Designing a nanobody against HsaB

The target is HsaB, the reductase subunit of a flavin-dependent monooxygenase from Actinomycetota. The site spans a short helical stretch, neighbouring strands and the loops around them, and mixes nonpolar side chains with charged ones.

Target sequence: MNRQTPAATAPGGGPSDDPDLFRQVLGHYPTGVTVVTAKEPDGTPVGMVIGSFTSVSLDPPLVAFLPGRSSTTWPRIMAGGAFCVNVLAAGQEGRCRDVSAKAPDVFDRHPWRGAPSGSPVLAGAVAWIDCDIADVWTLGDHYFVLGRVRELGVEKTGVSPLVFSRGRLAPLPPRRDHDESADYTWPDWF

Starting nanobody, 126 residues: EVQLVESGGGLVQPGGSLRLSCAASGRLGGVLLEAWYRQAPGKGRELVAGINIFRDINYADSVKGRFTISRDNAKNTLYLQMNSLRPEDTAVYYCVAVFRRFNLFDRGSSEDVEYWGQGTLVTVSS

Co-folded model of the target and the binder:
Amino acid sequence: MNRQTPAATAPGGGPSDDPDLFRQVLGHYPTGVTVVTAKEPDGTPVGMVIGSFTSVSLDPPLVAFLPGRSSTTWPRIMAGGAFCVNVLAAGQEGRCRDVSAKAPDVFDRHPWRGAPSGSPVLAGAVAWIDCDIADVWTLGDHYFVLGRVRELGVEKTGVSPLVFSRGRLAPLPPRRDHDESADYTWPDWF
Amino acid sequence: EVQLVESGGGLVQPGGSLRLSCAASGRLGGVLLEAWYRQAPGKGRELVAGINIFRDINYADSVKGRFTISRDNAKNTLYLQMNSLRPEDTAVYYCVAVFRRFNLFDRGSSEDVEYWGQGTLVTVSS
Repeated sequence: MNRQTPAATAPGGGPSDDPDLFRQVLGHYPTGVTVVTAKEPDGTPVGMVIGSFTSVSLDPPLVAFLPGRSSTTWPRIMAGGAFCVNVLAAGQEGRCRDVSAKAPDVFDRHPWRGAPSGSPVLAGAVAWIDCDIADVWTLGDHYFVLGRVRELGVEKTGVSPLVFSRGRLAPLPPRRDHDESADYTWPDWF
Repeated sequence: EVQLVESGGGLVQPGGSLRLSCAASGRLGGVLLEAWYRQAPGKGRELVAGINIFRDINYADSVKGRFTISRDNAKNTLYLQMNSLRPEDTAVYYCVAVFRRFNLFDRGSSEDVEYWGQGTLVTVSS
């Protein structure tokens, strides 16, 4: 009389199915830290913290960022049709936390001015890029948001930007004089 | 652009249930609103339920408490759970998406465009 138990099922998943491994590995790629700001159609300012920001094209001037599809802020930005990307500086970690927490008075606590689109330019930011929404794609659990640049500028020179790496916000270390050497060019970075 | 395919219609007795599905494909990033409309024989199309990009849900008064709209983002599928069905719910049910089309070459311009599925028939009768 044979009473064997069925074999156990095979283990599931490989590394590509493991979201924690994905975040761990990708966390080794450092990013800048941005706050993407906008005005809702009624004029209410909103913002969201974005690390997934990039230039796309010089001519026409295009940029992109990738908000999550679960974001409650992205629909408010999309409804307004425009946005401004604010590159955060060292010392703006508190602004980053307040925006991430969705504090209702974040734009009352932290000074800002209107970009040409009306989108907030945050005081103390390194740089700003004011855009119209040019296209939106769905890519898995994120949107790909294409922005056509209206206007851009450097707000503050000589300050370190914020960097996000391995789950930590930190300022970029101060430059040293020998770091100004021609160790890099701009041939194909854009 | 956007393609919508409904399924799950059929014949059901009064008091029964059906679940309609609407599979969406194509460029979905501009979708502002997804909805179910229905058209009974000899009548115009009417809104049944909708869900916008803010996740606000709206129901026609005639279906409140009996129908539930929901969405599965991973499958890009909109659902309509229909409970306590009545003969007056007999109609062709359409899935609708309102899509905002942006224009890269006309800065700051956009327009809202409707996409409709082909419809699925629901018949509620003894």

Every structure and every effect on binding described here is a computational prediction, not a measurement. Residues are numbered sequentially along each chain, not by an antibody scheme.

At the start, all three binding loops of the nanobody meet the target. CDR1 reaches the strand carrying target D135, W137 and T138, CDR2 lies against the helix at target P75, R76 and M78, and CDR3 covers target I133 to V136, M78 and R148. The framework touches target R69. This design is the first running best, and every substitution is made in the binder.

Problem: Where is the R27M, L104T variant predicted to land relative to the running best?

Solution: Below it. In CDR1, R27 forms a salt bridge with target D135 and rests against target W137. Methionine keeps W137 and adds target L139, but has no charge to pair with the aspartate. In CDR3, T104 keeps a backbone hydrogen bond to target R148 while its packing shifts from R148 to target A134. The lost salt bridge is a plausible cost, though the smaller side chain at 104 may contribute. Neither substitution is kept.

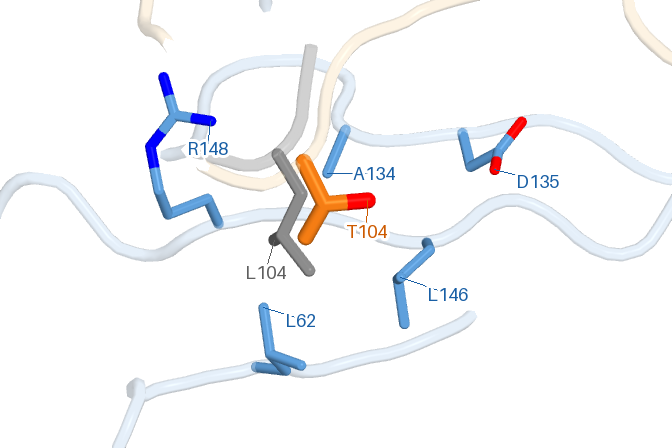
L104T beside target A134, D135 and R148, with the old side chain in gray, the new one in orange and target residues in blue. The close-ups each come from a single predicted structure, whose polar contacts are dashed; the text follows the consensus of the predictions, so the two can differ.

Problem: True or false: compared with the running best, R27I, G29R and G108A change predicted binding very little.

Solution: False; predicted binding deteriorates sharply. The variant cannot be placed reliably on the target, so its contacts are unknown. Isoleucine cannot reproduce the salt bridge from R27 to target D135, and arginine may crowd the spot where the G29 backbone bonds to target T138. Binder G108 only grazes target D132. The starting design remains the running best.

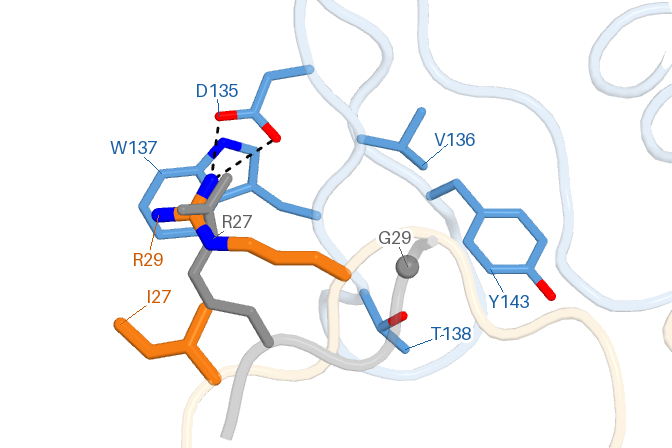
G29R and R27I near target D135, W137, T138 and Y143.

Problem: Would G30V, I53M and L104Y be a gain or a loss for predicted binding?

Solution: A gain. In CDR1, G30 hardly reaches the target, whereas valine nestles against target M78, V136 and Y143. In CDR2, M53 lies on target P75 and M78, just as isoleucine does. Y104 keeps the backbone bond to target R148 and spreads its ring across target L62, A134, D135 and L146. The backbone of binder L28 also gains a hydrogen bond to target T138. Fuller coverage of two largely nonpolar patches probably helps, though no single substitution can take the credit. This variant becomes the running best.

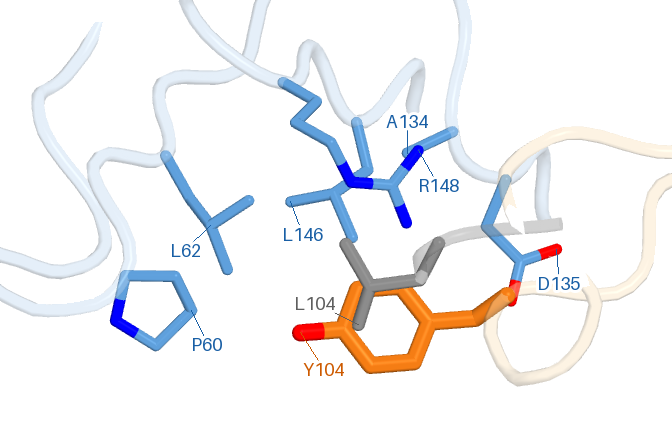
L104Y among target L62, A134, D135, L146 and R148.

Problem: Do F102Y and F105D weaken predicted binding?

Solution: No, they strengthen it. In CDR3, Y102 retains the phenylalanine's contacts with target I133, D135 and V136, but not with M78. Position 105 has no lasting contact before or after. Binder Y104 loses its backbone bond to target R148, and binder R107 no longer sits close to that like charge. Reduced repulsion might help, but the contacts do not clearly explain the improvement. Both substitutions are carried forward.

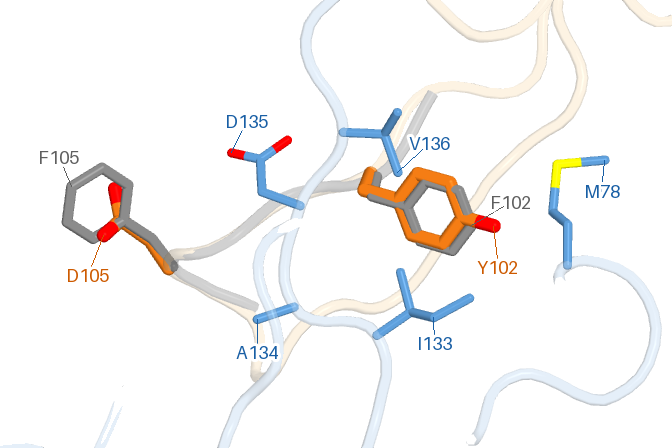
F102Y and F105D with target M78, I133, D135 and V136.

Problem: Good or bad for predicted binding: R55N with D56K?

Solution: Good. In CDR2, asparagine at 55 makes a hydrogen bond to the backbone of target S70, as arginine does, so this contact needs no positive charge. Neither aspartate nor lysine at 56 holds a steady contact. Framework R71 is no longer close to target R69, which may ease repulsion, although that explanation is indirect. Both substitutions join the running best.

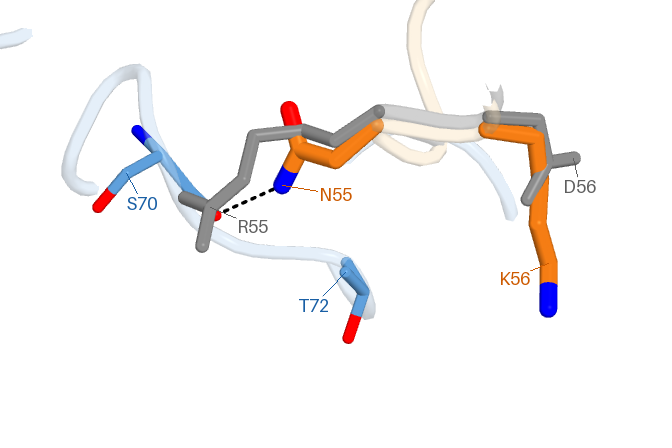
R55N and D56K near target S70 and T72.

Problem: Are L32Y, Y102L and R107G predicted to disrupt the binder's association with the target?

Solution: Yes, severely, and no dependable pose emerges. In the running best, L32 only brushes target M78 and R107 only brushes target R148, while Y102 lies along target I133, D135 and V136. Replacing its flat ring with a shorter, branched side chain is therefore the leading suspect, though added bulk at 32 or a looser backbone at 107 could also matter. The variant is dropped.

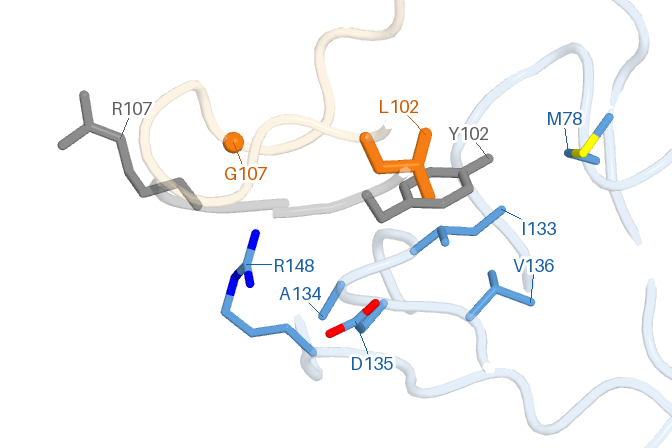
Y102L and R107G, laid onto the earlier design's pose, near target I133, D135, V136 and R148.

Problem: Relative to the running best, where does the prediction place L28D with Y102R?

Solution: Far below it, with no trustworthy placement on the target. Binder L28 meets target T138 through both packing and a backbone hydrogen bond, and Y102 covers a strand surface that includes target I133 and V136. Both substitutions put a charge where an uncharged side chain packs. The cost of stripping water from those charges may outweigh any attraction between R102 and target D135. Neither is kept.

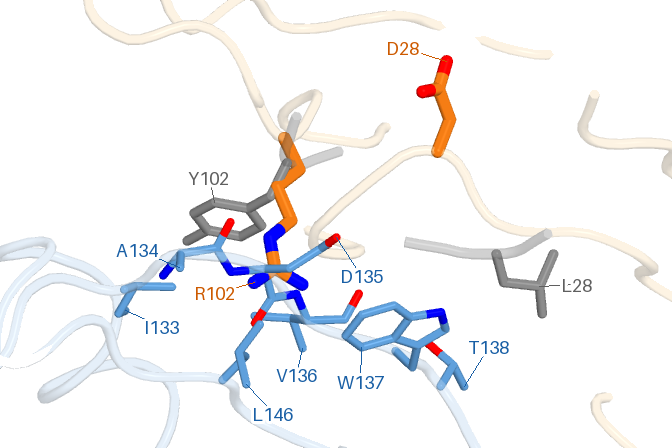
Y102R and L28D, laid onto the earlier design's pose, along target I133 to T138.

Problem: True or false: V31L and F54E leave predicted binding much as it is in the running best.

Solution: False; it is predicted to fall a long way, and the pose becomes uncertain. Binder F54 rests against P75 and R76 of the target helix. Glutamate could in principle pair with R76, but it lacks the ring face that suits a proline. Binder V31 bonds to target Y143 through its backbone, which a larger leucine might displace. The two effects cannot be separated, and the running best stands.

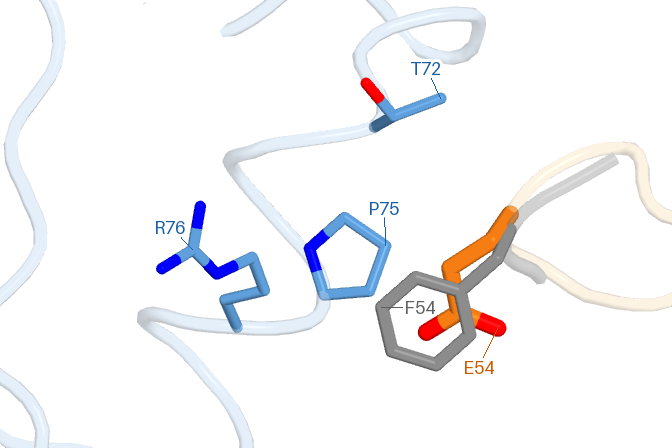
F54E, laid onto the earlier design's pose, beside target T72, P75 and R76.

Problem: Would V30G with M53I be a predicted gain or loss for binding?

Solution: A large loss. Both positions return to their starting residues. G30 merely skims the target where valine sits against target M78, V136 and Y143, while I53 still covers target P75 and M78. Hydrogen bonds from binder V31 to target Y143 and from binder N55 to target S70 disappear, and new packing by binder R27 and L32 does not compensate. V30 and M53 thus matter as a pair even with Y104 present, and the contacts suggest, without proving, that valine matters more. Both stay.

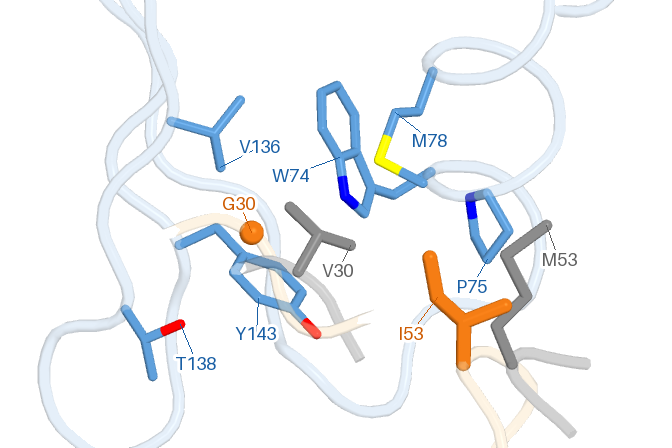
V30G and M53I with target P75, M78, V136 and Y143.

Problem: Are L28V, M53V and Y102M expected to weaken binding?

Solution: Yes, greatly. V28 still touches target T138 and makes a backbone hydrogen bond with it. The shorter V53 keeps target P75 but loses M78, and M102 meets target M78 and I133 while giving up D135 and V136. Framework N73 and N76 let go of target R69, which pairs with binder E34 instead. Thinner coverage of helix and strand plausibly outweighs that new salt bridge. The variant is set aside.

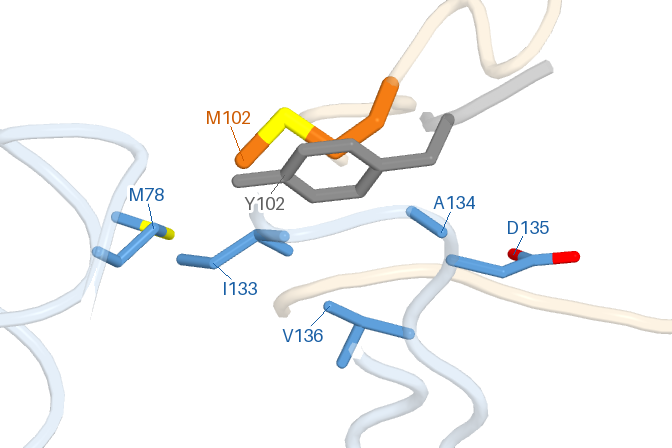
Y102M beside target M78, I133, D135 and V136.

Problem: Good or bad for modelled binding: Y104R with R107Q?

Solution: Very bad. R104 forms a salt bridge with target D135 and leans on target W137, but abandons the tyrosine's contacts with target L62, A134 and L146. Position 107 only grazes target R148 either way. The likely lesson is that an ion pair here cannot repay the uncovering of a nonpolar patch, although R107Q may share the blame. The running best is unchanged.

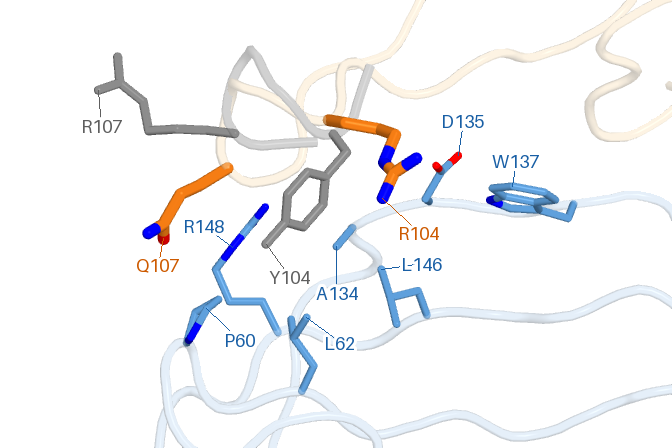
Y104R and R107Q near target L62, D135, W137, L146 and R148.

Problem: Do Y104I and G108K disrupt the predicted association with the target?

Solution: Yes, it is heavily disrupted, leaving no reliable pose. Isoleucine is nonpolar but may be too short to span target L62, A134, D135 and L146 as Y104 does. Binder G108 lies at the fringe of target I133, A134 and R148, where lysine would add bulk and a positive charge near the arginine. Either could be responsible, and neither is retained.

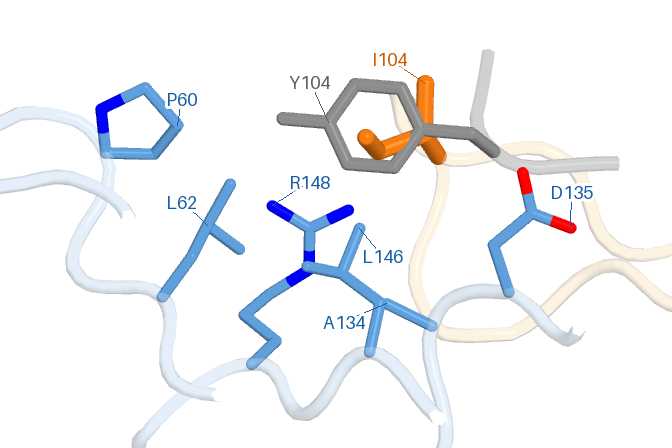
Y104I among target L62, A134, D135 and L146.

Problem: Where is the G29T, M53F variant expected to land against the running best?

Solution: Far below it, and its position on the target is unresolved. Binder G29 bonds through its backbone to target T138, and a branched threonine may not allow the same loop shape. A rigid phenylalanine at 53 may also fit target P75 and M78 less well than flexible methionine. Both are discarded.

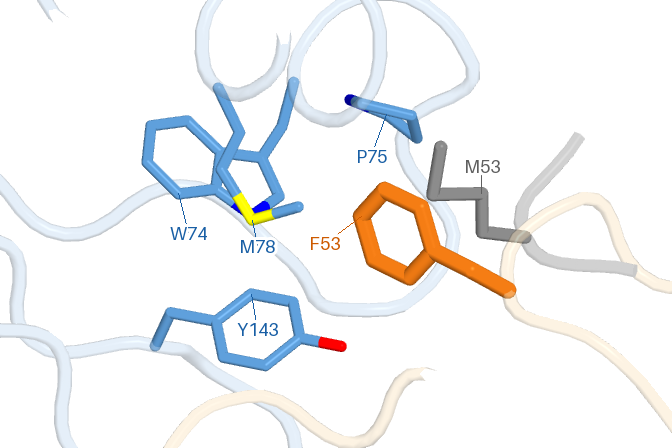
M53F near target W74, P75, M78 and Y143.

Problem: True or false: V31K and N103M make little difference to predicted binding.

Solution: False; predicted binding deteriorates markedly, with no convincing pose. Binder V31 makes a backbone bond to target Y143, and N103 scarcely meets target A134, so the contacts explain little. Valine may help hold CDR1 in shape in a way that a long, charged lysine cannot. The running best stays.

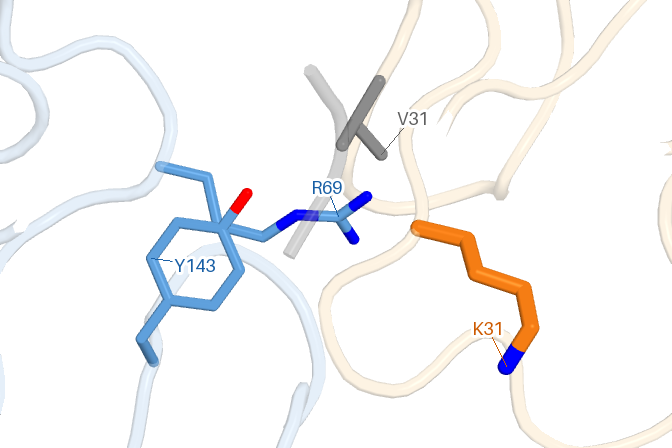
V31K, laid onto the earlier design's pose, near target R69 and Y143.

Problem: Would V30W with M53G be a gain or a loss for computed binding?

Solution: A large loss. W30 keeps target M78 and Y143 and reaches target W74 and P75, but loses V136. Without a side chain, G53 only brushes target P75. Hydrogen bonds also vanish from binder N55 to target S70 and from binder N73 and N76 to target R69. Moving bulk from one loop to the other appears to unsettle the wider interface, and the variant is not adopted.

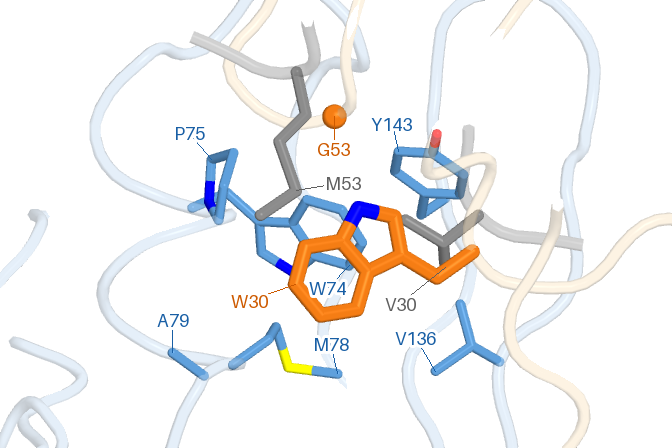
V30W and M53G with target W74, P75, M78, V136 and Y143.

The best design overall carries G30V, I53M, R55N, D56K, F102Y, L104Y and F105D. It is predicted to bind far better than the start, and its interface is modelled with confidence.

Final sequence: EVQLVESGGGLVQPGGSLRLSCAASGRLGVVLLEAWYRQAPGKGRELVAGINMFNKINYADSVKGRFTISRDNAKNTLYLQMNSLRPEDTAVYYCVAVFRRYNYDDRGSSEDVEYWGQGTLVTVSS

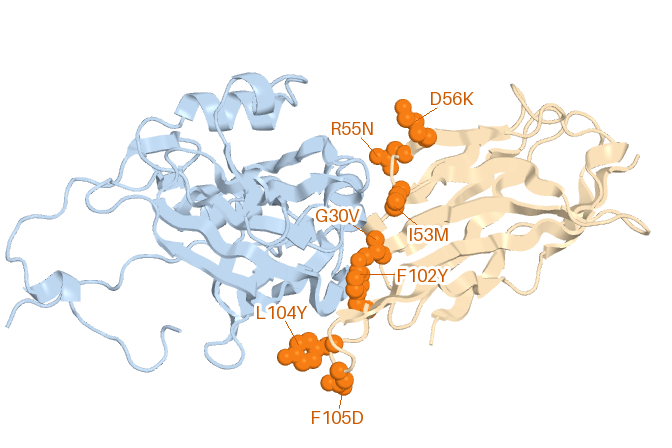
The whole final complex, with the target pale blue, the binder pale orange and side chains that differ from the start as orange spheres.

The predictions favor a binder that covers this site's nonpolar patches with side chains of fitting size. In CDR3, that means aromatic rings: Y102 along target I133, D135 and V136, and Y104 over target L62, A134 and L146. Around the helix, they favor compact V30 against target M78, V136 and Y143, flexible M53 on target P75 and M78, and aromatic F54 on target P75 and R76.

Polar contacts complete the modelled interface. Binder R27 pairs with target D135, the CDR1 backbone bonds to target T138 and Y143, binder N55 bonds to target S70, and framework N73 and N76 hold target R69. The predictions disfavor variants that put charges at binder 28, 31, 54, 102 or 104, remove either CDR3 tyrosine ring, replace R27 or G29, or sharply resize 30 and 53. Because every variant combines substitutions, these position-by-position preferences remain inferences.